An antibody Fv against bacterial acyl carrier protein

Let's begin with the surface our binder covers, a largely helical face of bacterial acyl carrier protein, the small protein that carries growing fatty acid chains. Every complex we look at is a computer model, and every binding outcome is a prediction drawn from such models, with nothing measured.

Here is the target: MSEVLTLDVVMDGLVGIVRDIAGVDVEPGPERGELSFTDDLDIDSLSMVEVVVAAEDEFMVTVPDAQIPKLVTLGDAAAYIHGEIVRTAK

And here is the starting Fv: VH: QVQLQETGGGLVQPGGSMKISCVTSGFTSDRYDMSWVRQSPGKGLEWVAEILNYGDYSTTYYAPSVKGRFTVSRDDSQNMVYLQMNNLRAEDTGIYYCAQSSPDDGAMKYWGQGTTVTVSS VL: DIVLTQTPLTLPVSPGQRATISCRASQSLLLRDYNSLNWYQQKPGQPPKLLVHAASNLASGVPARFSGSGSGTDFTLTIHPVEPEDFATYYCQQTLSALLTFGGGTKLEIK

A model of the two together, with the target as the first chain:
């Protein structure tokens, strides 16, 4: 792994996953990270599990079940995944 | 080996501000979540705030009773977690604990001894 | 907010007896096969101590006389046999939500 994915690349991937699972388009821009899965993106508990599984597959990371509730916004999820990518590149 | 110690408590008037600190030792660079939990005679244990660290990113959560008034922050280079408390009220009186949670199960395995905050005129 | 209701509020028992403490959640705490419910013990003048995580897993160093059970909305902490050092207040806690909450506590008292 000669180059670590950026936070923006991870965010773009998550936006695509949300579109695929929930049919919701996310406008580009710096404030995407503040969007709540439940309140803004209409993603319930079952769909959130699907989002996490898809992200684990796309980014080759593991998200413990206990961590899932702490991924409240797109920003939270992107930061967690990016942090795991950076940690495992060490 | 993880040890936590709160400092900075004391007496403050209603409407005042106070900053309390949690010093950590035995802490590694692994991901751990840090929480503040308070306890008053009328309420038992009440979770107050949490700060999660994801590499260079951090995020915070607050109990509704303190949101907008309290700010949690951390400085990993100094092994410190802070709680800035503004617009304090009598009901904020209590013992404030810092606690460290495992990312795998969310359980608060390590606790400090607490620092007392008293909001009284 | 997820509300955790503990019963009883006070539980008088004699050493050697079984103590059973209940925690009921306002919604299911089950995510896949993970129950997001922890138990803590607190003695006067001391911070809380983790006893059980994920409903049924004993924390390191906790005696085998403690056990947690339950799933979904109904959870139980059992102490058998009760020892003199077990008289304390016990709290359940949920971690299903980023807004963490504790139960109101159950005080285990000598009978």
């Amino acid at each position: 792994m000669s180059e670590v994915l950026t936070l923006d690349v991870v965010m773009d991937g998550l936006v695509g996953i949300v579109r695929d699972i929930a049919g919701v388009d996310v406008e580009p821009g710096p404030e995407r990270g503040e969007l709540s899965f439940t309140d803004d993106l209409d993603i319930d508990s079952l769909s959130m599990v699907e989002v996490v599984v898809a992200a684990e597959d796309e980014f080759m990371v593991t998200v413990p079940d206990a961590q899932i509730p702490k991924l409240v916004t797109l920003g939270d999820a992107a930061a967690y995944i990016h942090g795991e990518i950076v940690r495992t590149a060490k | 080996q993880v040890q936590l110690q709160e400092t900075g408590g004391g007496l403050v008037q209603p409407g005042g501000s106070m900053k309390i600190s949690c010093v950590t030792s035995g802490f590694t660079s692994d991901r751990y979540d840090m929480s503040w939990v308070r306890q008053s005679p009328g309420k038992g244990l009440e979770w107050v705030a949490e700060i999660l660290n994801y590499g260079d990113y951090s995020t915070t959560y607050y109990a509704p009773s303190v949101k907008g008034r309290f700010t949690v922050s951390r400085d990993d280079s100094q092994n410190m977690v802070y709680l800035q408390m503004n617009n304090l009220r009598a009901e904020d009186t209590g013992i404030y604990y810092c606690a460290q949670s495992s990312p795998d199960d969310g359980a608060m395995k390590y606790w400090g001894q607490g620092t007392t905050v008293t909001v009284s005129s | 907010d997820i509300v955790l209701t503990q019963t009883p509020l006070t539980l008088p028992v004699s050493p050697g007896q079984r103590a059973t403490i209940s925690c009921r959640a306002s919604q299911s705490l089950l995510l896949r096969d993970y129950n997001s419910l922890n138990w803590y013990q607190q003695k006067p003048g001391q911070p809380p101590k983790l006893l059980v995580h994920a409903a049924s897993n004993l924390a390191s160093g906790v005696p085998a006389r403690f056990s947690g059970s339950g799933s979904g909305t109904d959870f139980t902490l059992t102490i058998h046999p009760v020892e003199p050092e077990d008289f304390a207040t016990y709290y359940c806690q949920q971690t299903l939500s980023a807004l963490l909450t504790f139960g109101g506590g159950t005080k285990l008292e000598i009978k």

H: marks heavy-chain residues, L: marks light-chain residues, and those without a prefix belong to the target. Numbering runs sequentially along each chain. We compare each mutant with the parent sequence, meaning the best design so far. At the outset, the model cannot place the Fv on the target with confidence.

1. Carrying L:Thr95→Asp, in CDR-L3, the binder is predicted to bind less well than the parent sequence. The swap puts a negative charge where a small polar side chain was. Neither version docks reliably, so we have no contacts to explain the loss.

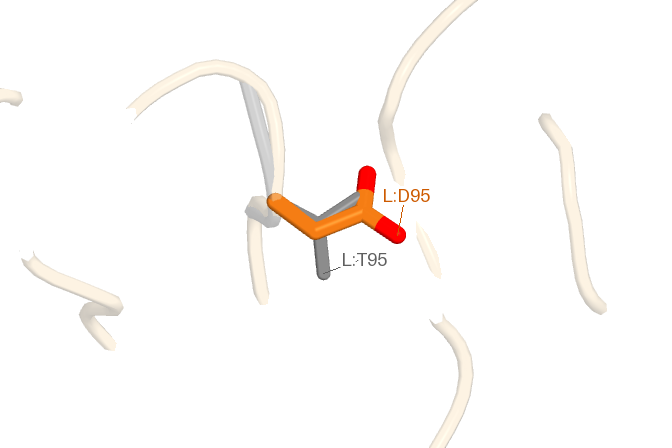
Here is L:Thr95→Asp, with no target residue near enough to draw; close-ups show the old side chain in gray, the new in orange and target residues in blue. Here and below, any dashes link polar atoms that lie close in one sampled model; the text counts only contacts that most of the models share.

2. H:Arg31→Ser, in CDR-H1, comes out as an affinity-reducing change in the model. A long, positive side chain gives way to a short, neutral one. With the placement uncertain before and after, we cannot say which property is missed.

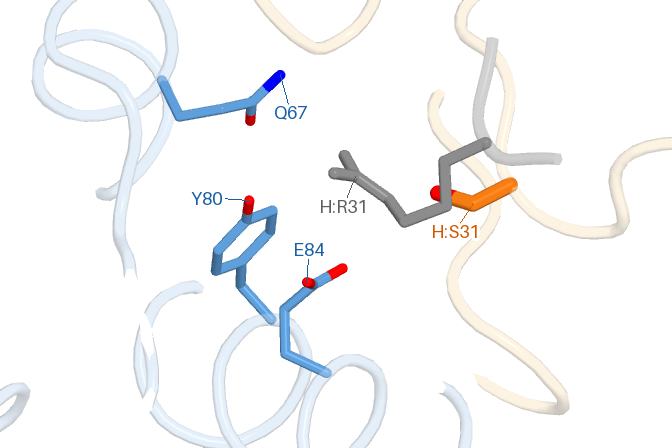
H:Arg31→Ser is shown with the target's Gln67, Tyr80 and Glu84.

3. Here's the takeaway for H:Arg31→Glu: predicted binding deteriorates. Again there is no trustworthy pose. Still, both removing and reversing the charge cost something, which suggests that arginine is useful here.

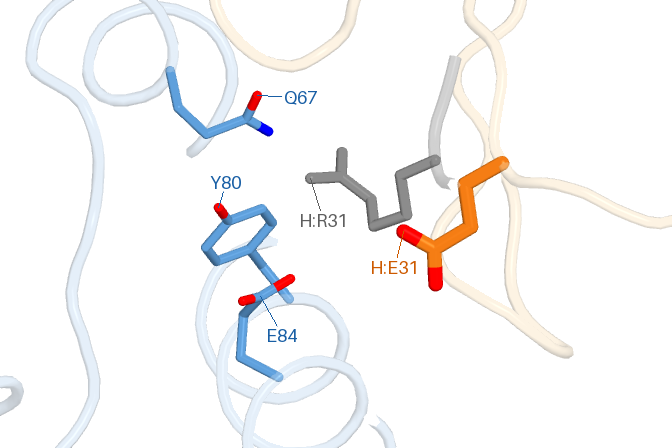
H:Arg31→Glu is shown with the target's Gln67, Tyr80 and Glu84.

4. Now H:Tyr57→Leu, in CDR-H2, which is predicted to be looser than the parent sequence. Leucine stays hydrophobic but gives up the ring and the hydroxyl. Both complexes are too uncertain to tell us which matters.

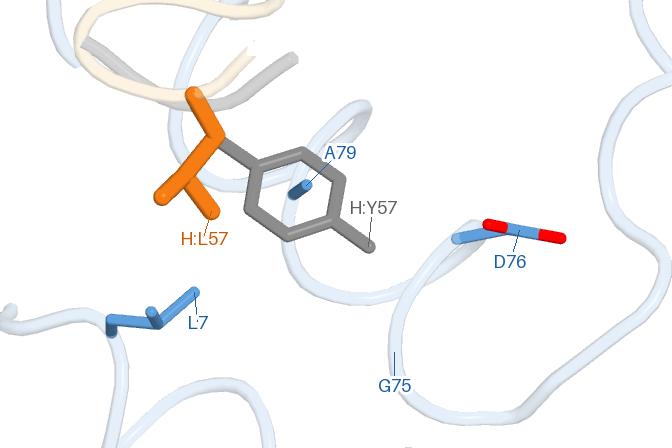
H:Tyr57→Leu appears beside the target's Leu7, Gly75, Asp76 and Ala79.

5. With L:Arg32→Gln in place, in CDR-L1, the modeled binder appears to underperform the parent sequence. Glutamine can hydrogen-bond but has no charge. That might matter against an acidic protein, though the docking remains unresolved in both cases.

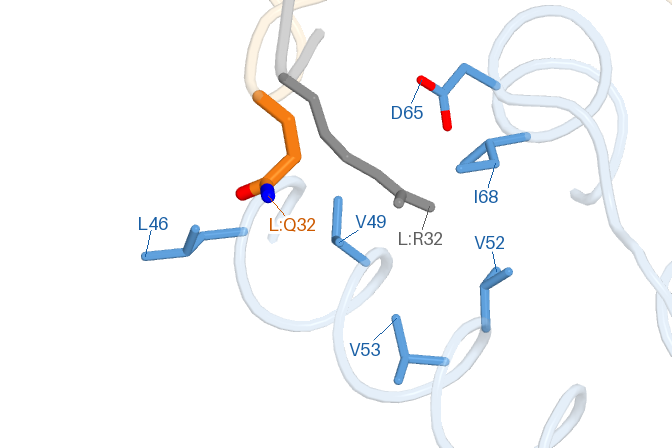
L:Arg32→Gln is drawn with the target's Leu46, Val49, Val52, Val53, Asp65 and Ile68.

6. For H:Leu52→Lys, in CDR-H2, the prediction is a binder likely looser than the parent sequence. Here we add a positive charge at the expense of a hydrophobic side chain. No dependable pose emerges, so the cause stays open.

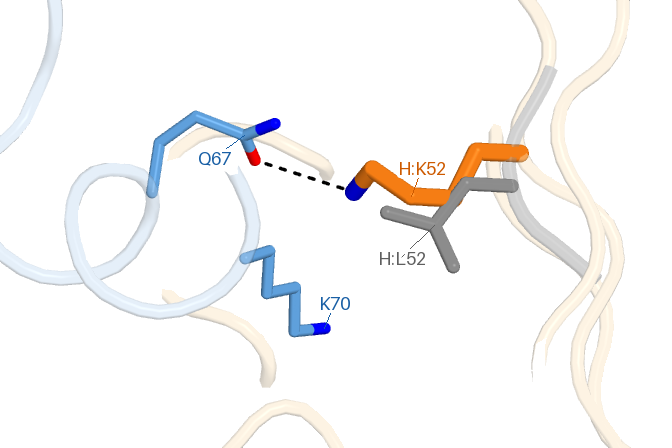
H:Leu52→Lys is shown near the target's Gln67 and Lys70.

7. Carrying L:Ser36→Phe, in CDR-L1, the binder improves in predicted binding. With serine we had no reliable complex; now we have one, and the phenylalanine lies against Asp65, Ala66 and Pro69. Alanine and proline offer small nonpolar surfaces that a flat ring can cover, and this plausibly helps settle the Fv in one orientation. This mutant becomes the parent sequence.

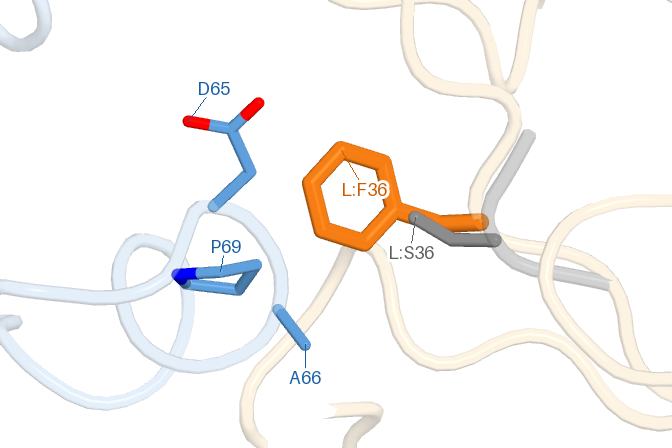
L:Ser36→Phe is shown with the target's Asp65, Ala66 and Pro69.

8. In the modeled complex, L:Leu99→Arg, in CDR-L3, is an affinity-neutral change. Neither leucine nor arginine keeps up any consistent contact with the target, which probably explains why so different a side chain makes so little difference. We keep leucine.

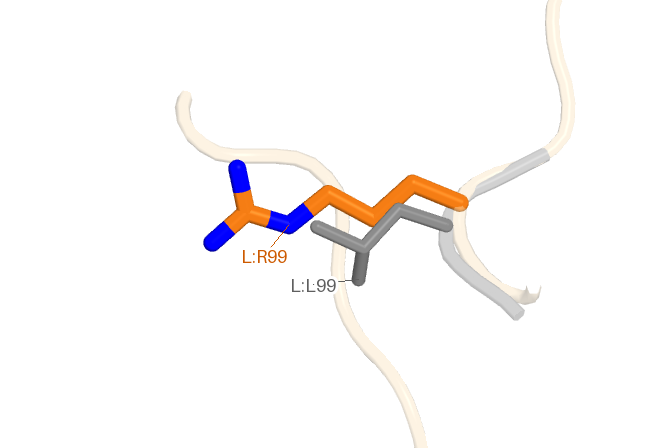
L:Leu99→Arg is shown with no target residue close enough to draw.

9. The takeaway for H:Tyr54→Leu, in CDR-H2, is that predicted binding holds about steady. Tyrosine rests against Ala79 and Tyr80 and makes a hydrogen bond to Gln67. Leucine loses that bond but keeps both packing partners. We can infer that covering this nonpolar patch matters more here than the hydrogen bond does. With no clear gain, tyrosine stays.

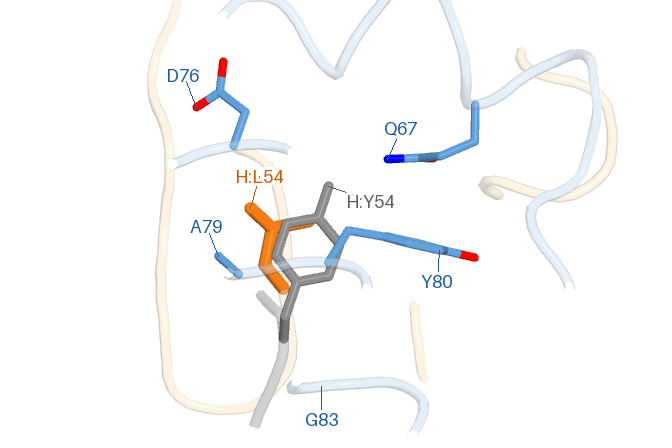
H:Tyr54→Leu appears with the target's Gln67, Asp76, Ala79, Tyr80 and Gly83.

10. Next is L:Leu31→Asn, in CDR-L1, predicted to be far looser than the parent sequence. Leucine nestles against Ser45 and Val49, and with asparagine the model loses its confident placement of the Fv. The two side chains are similar in size, so polarity is the likely problem: an amide is a poor partner for valine's methyl groups.

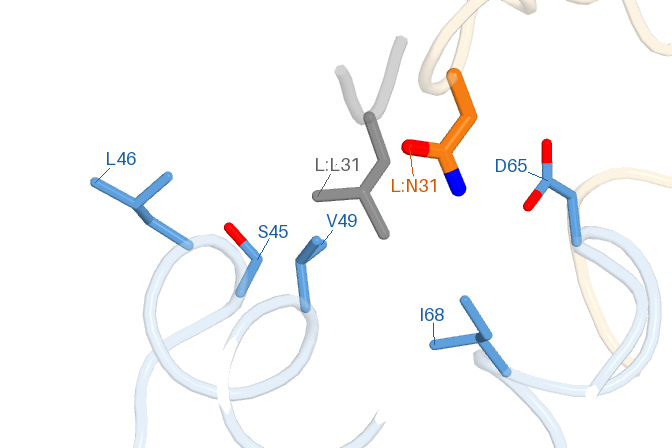
L:Leu31→Asn is drawn with the target's Ser45, Leu46, Val49, Asp65 and Ile68.

11. With H:Ser101→Lys in place, in CDR-H3, the binder is expected to fall far short of the parent sequence. Serine only grazes Lys70, and with lysine the docking becomes uncertain. A long, positive side chain beside the target's own lysine could bring crowding, repulsion or both. So even a position with little contact can be restrictive.

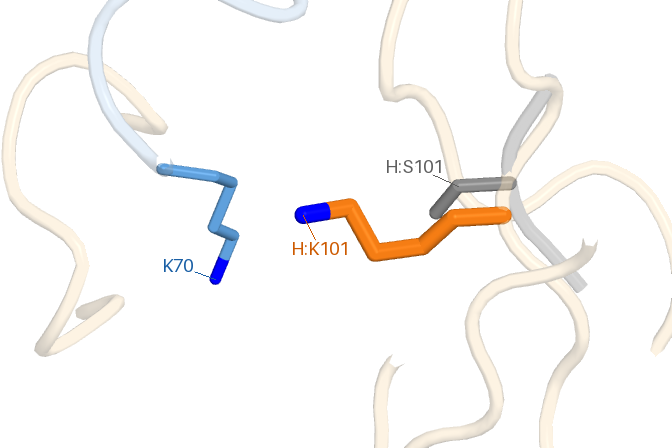
H:Ser101→Lys is shown beside the target's Lys70.

12. H:Asp30→Glu, in CDR-H1, leaves the binder likely on par with the parent sequence in predicted affinity. Aspartate brushes Arg87 and Lys90, near the target's C-terminus. Glutamate has the same charge and more reach, yet finds no lasting partner. Those glancing contacts seem to be worth little, and we keep aspartate.

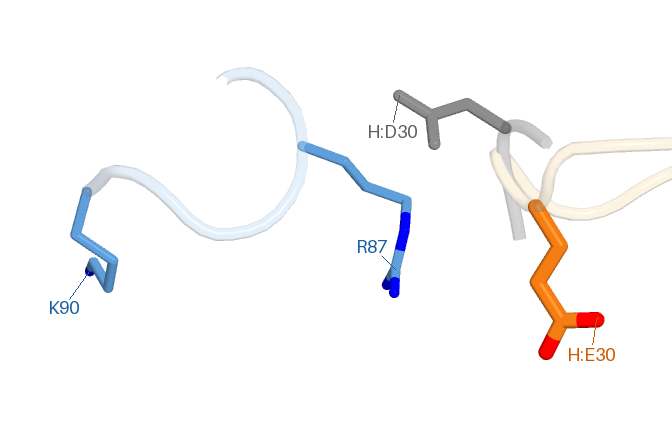
H:Asp30→Glu is shown with the target's Arg87 and Lys90.

13. Carrying H:Arg31→Glu, this time alongside L:Phe36, the binder is impaired in predicted binding. Now we can see what arginine does: it leans on Tyr80 and forms a salt bridge with Glu84, despite the like charge of Arg87 nearby. With glutamate, the pose is no longer dependable. Losing the bridge and facing Glu84 with another acid probably outweighs any relief near Arg87. A role for that bridge would also fit the earlier loss with serine.

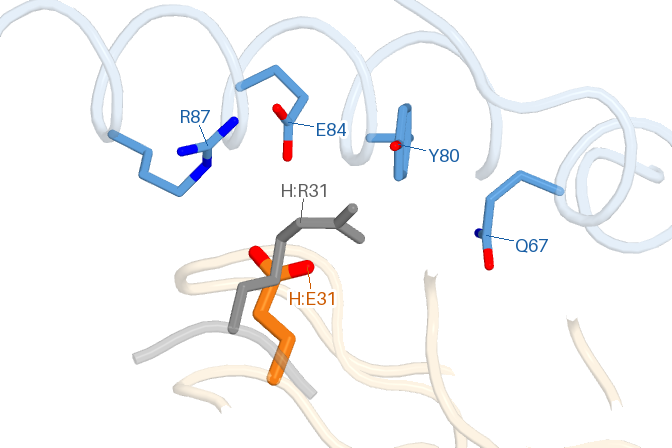
H:Arg31→Glu appears with the target's Gln67, Tyr80, Glu84 and Arg87.

14. L:Leu96→Phe, in CDR-L3, is predicted to be an affinity-enhancing change. Leucine makes only light contact with Pro69, while phenylalanine skims both Pro69 and Ser45. The larger ring may fill a little space at the edge of the interface, but such faint contacts do not fully explain the gain. This mutant becomes the parent sequence.

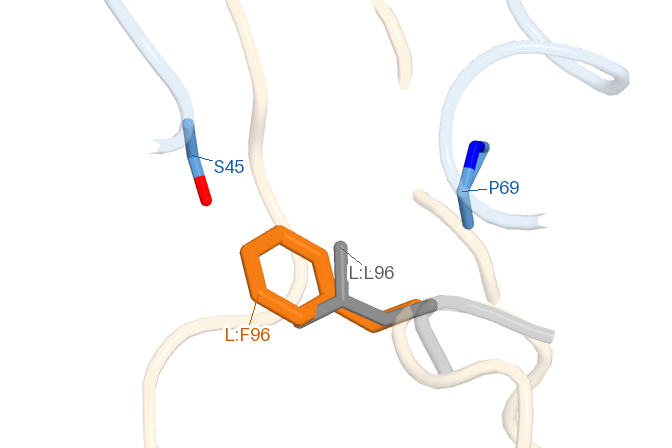
L:Leu96→Phe is shown with the target's Ser45 and Pro69.

15. Here's the takeaway for H:Tyr54→Asp: binding deteriorates in the model. Tyrosine covers Ala79 and Tyr80, whereas aspartate just reaches Ala79. Elsewhere, H:Arg31 loses its packing against Tyr80 and gains a hydrogen bond to the Gly83 backbone, and H:Tyr57 gains one to His82. Those new bonds apparently do not compensate. Since leucine was tolerated, this position seems to need nonpolar bulk, which a short, charged side chain cannot supply.

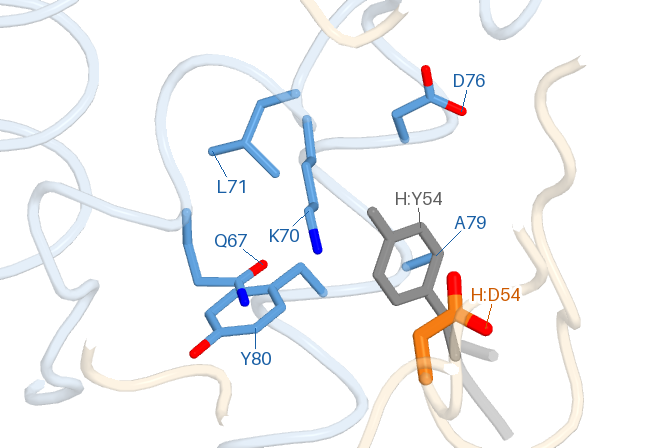
H:Tyr54→Asp is drawn with the target's Gln67, Lys70, Leu71, Asp76, Ala79 and Tyr80.

16. Now L:Tyr34→Asp, in CDR-L1, which the model makes far looser than the parent sequence. Tyrosine lies across Asp65 and Ala66. Aspartate still touches Asp65, but it loses Ala66 and brings two negative charges close together. Repulsion and lost packing probably both contribute.

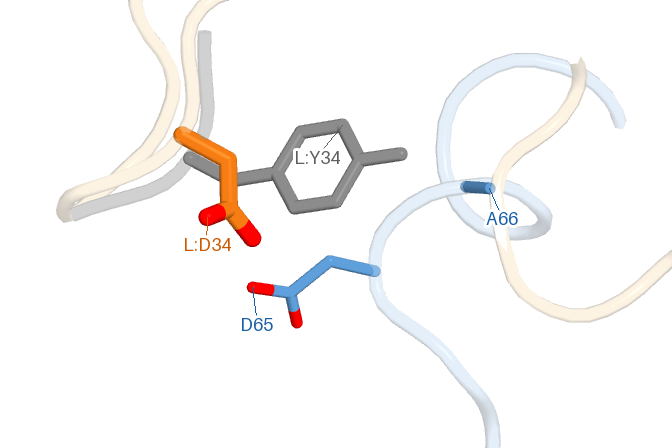
L:Tyr34→Asp is shown with the target's Asp65 and Ala66.

17. With H:Asp33→Tyr in place, in CDR-H1, the binder is predicted to outbind the parent sequence by a wide margin. Aspartate forms a salt bridge with Lys70. Tyrosine gives that up, but sits against both Gln67 and Lys70 and hydrogen-bonds to Gln67. Its neighbors adjust too: H:Tyr54 gains packing against Gly83 and hydrogen bonds to the backbones of Gly83 and Glu84, while H:Tyr61 loses its contact with Val72 and its hydrogen bond to Asp76. The gain may come from both the ring's broader contact and this resettling. Lys70 also has a salt bridge with H:Glu50 in this complex, which may make the aspartate dispensable. We carry this swap forward.

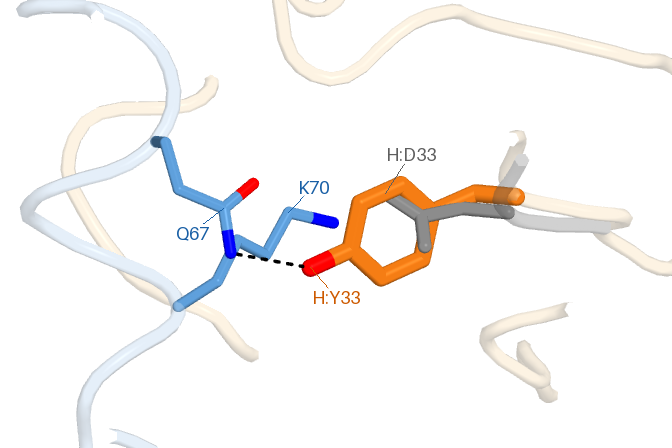
H:Asp33→Tyr is shown with the target's Gln67 and Lys70.

That mutant is our best design, combining L:Ser36→Phe, L:Leu96→Phe and H:Asp33→Tyr. It is predicted to bind far better than the starting Fv, and its interface is modeled with confidence.

Here is its sequence: VH: QVQLQETGGGLVQPGGSMKISCVTSGFTSDRYYMSWVRQSPGKGLEWVAEILNYGDYSTTYYAPSVKGRFTVSRDDSQNMVYLQMNNLRAEDTGIYYCAQSSPDDGAMKYWGQGTTVTVSS VL: DIVLTQTPLTLPVSPGQRATISCRASQSLLLRDYNFLNWYQQKPGQPPKLLVHAASNLASGVPARFSGSGSGTDFTLTIHPVEPEDFATYYCQQTFSALLTFGGGTKLEIK

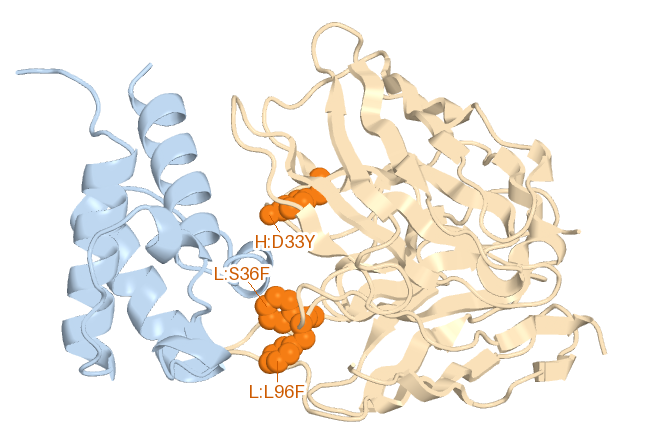
The whole final complex shows the target in pale blue, the binder in pale orange and the side chains that differ from the start as orange spheres.

So what does this target want? On the light chain, the predictions favor nonpolar and aromatic side chains: L:Leu31 against Ser45 and Val49, L:Tyr34 over Asp65 and Ala66, and L:Phe36 extending that cover to Pro69. Beside them, L:Arg32 touches Val49 and forms a salt bridge with Asp65. Phenylalanine is also favored at L:96, though it is not among the final model's clear contacts.

On the heavy chain, they favor tyrosine at H:33 against Gln67 and Lys70, and arginine at H:31 to pair with Glu84. H:54 needs nonpolar bulk near Tyr80; leucine served about as well when tried, though tyrosine makes several hydrogen bonds in the final model. H:Tyr57 lies against Leu7 and Ala79 and hydrogen-bonds to His82. H:Glu50 and H:Tyr61 at Lys70, and H:Pro103 against Gln67 and Tyr80, also contribute contacts, but we never vary them.

The predictions argue against acids at H:31, H:54 and L:34, a polar amide at L:31, and lysine at H:101 beside Lys70. Without a structural explanation, they also disfavor aspartate at L:95 and lysine at H:52. Overall, they favor covering this surface with rings and hydrophobic side chains, and placing charges where an opposite charge can meet them.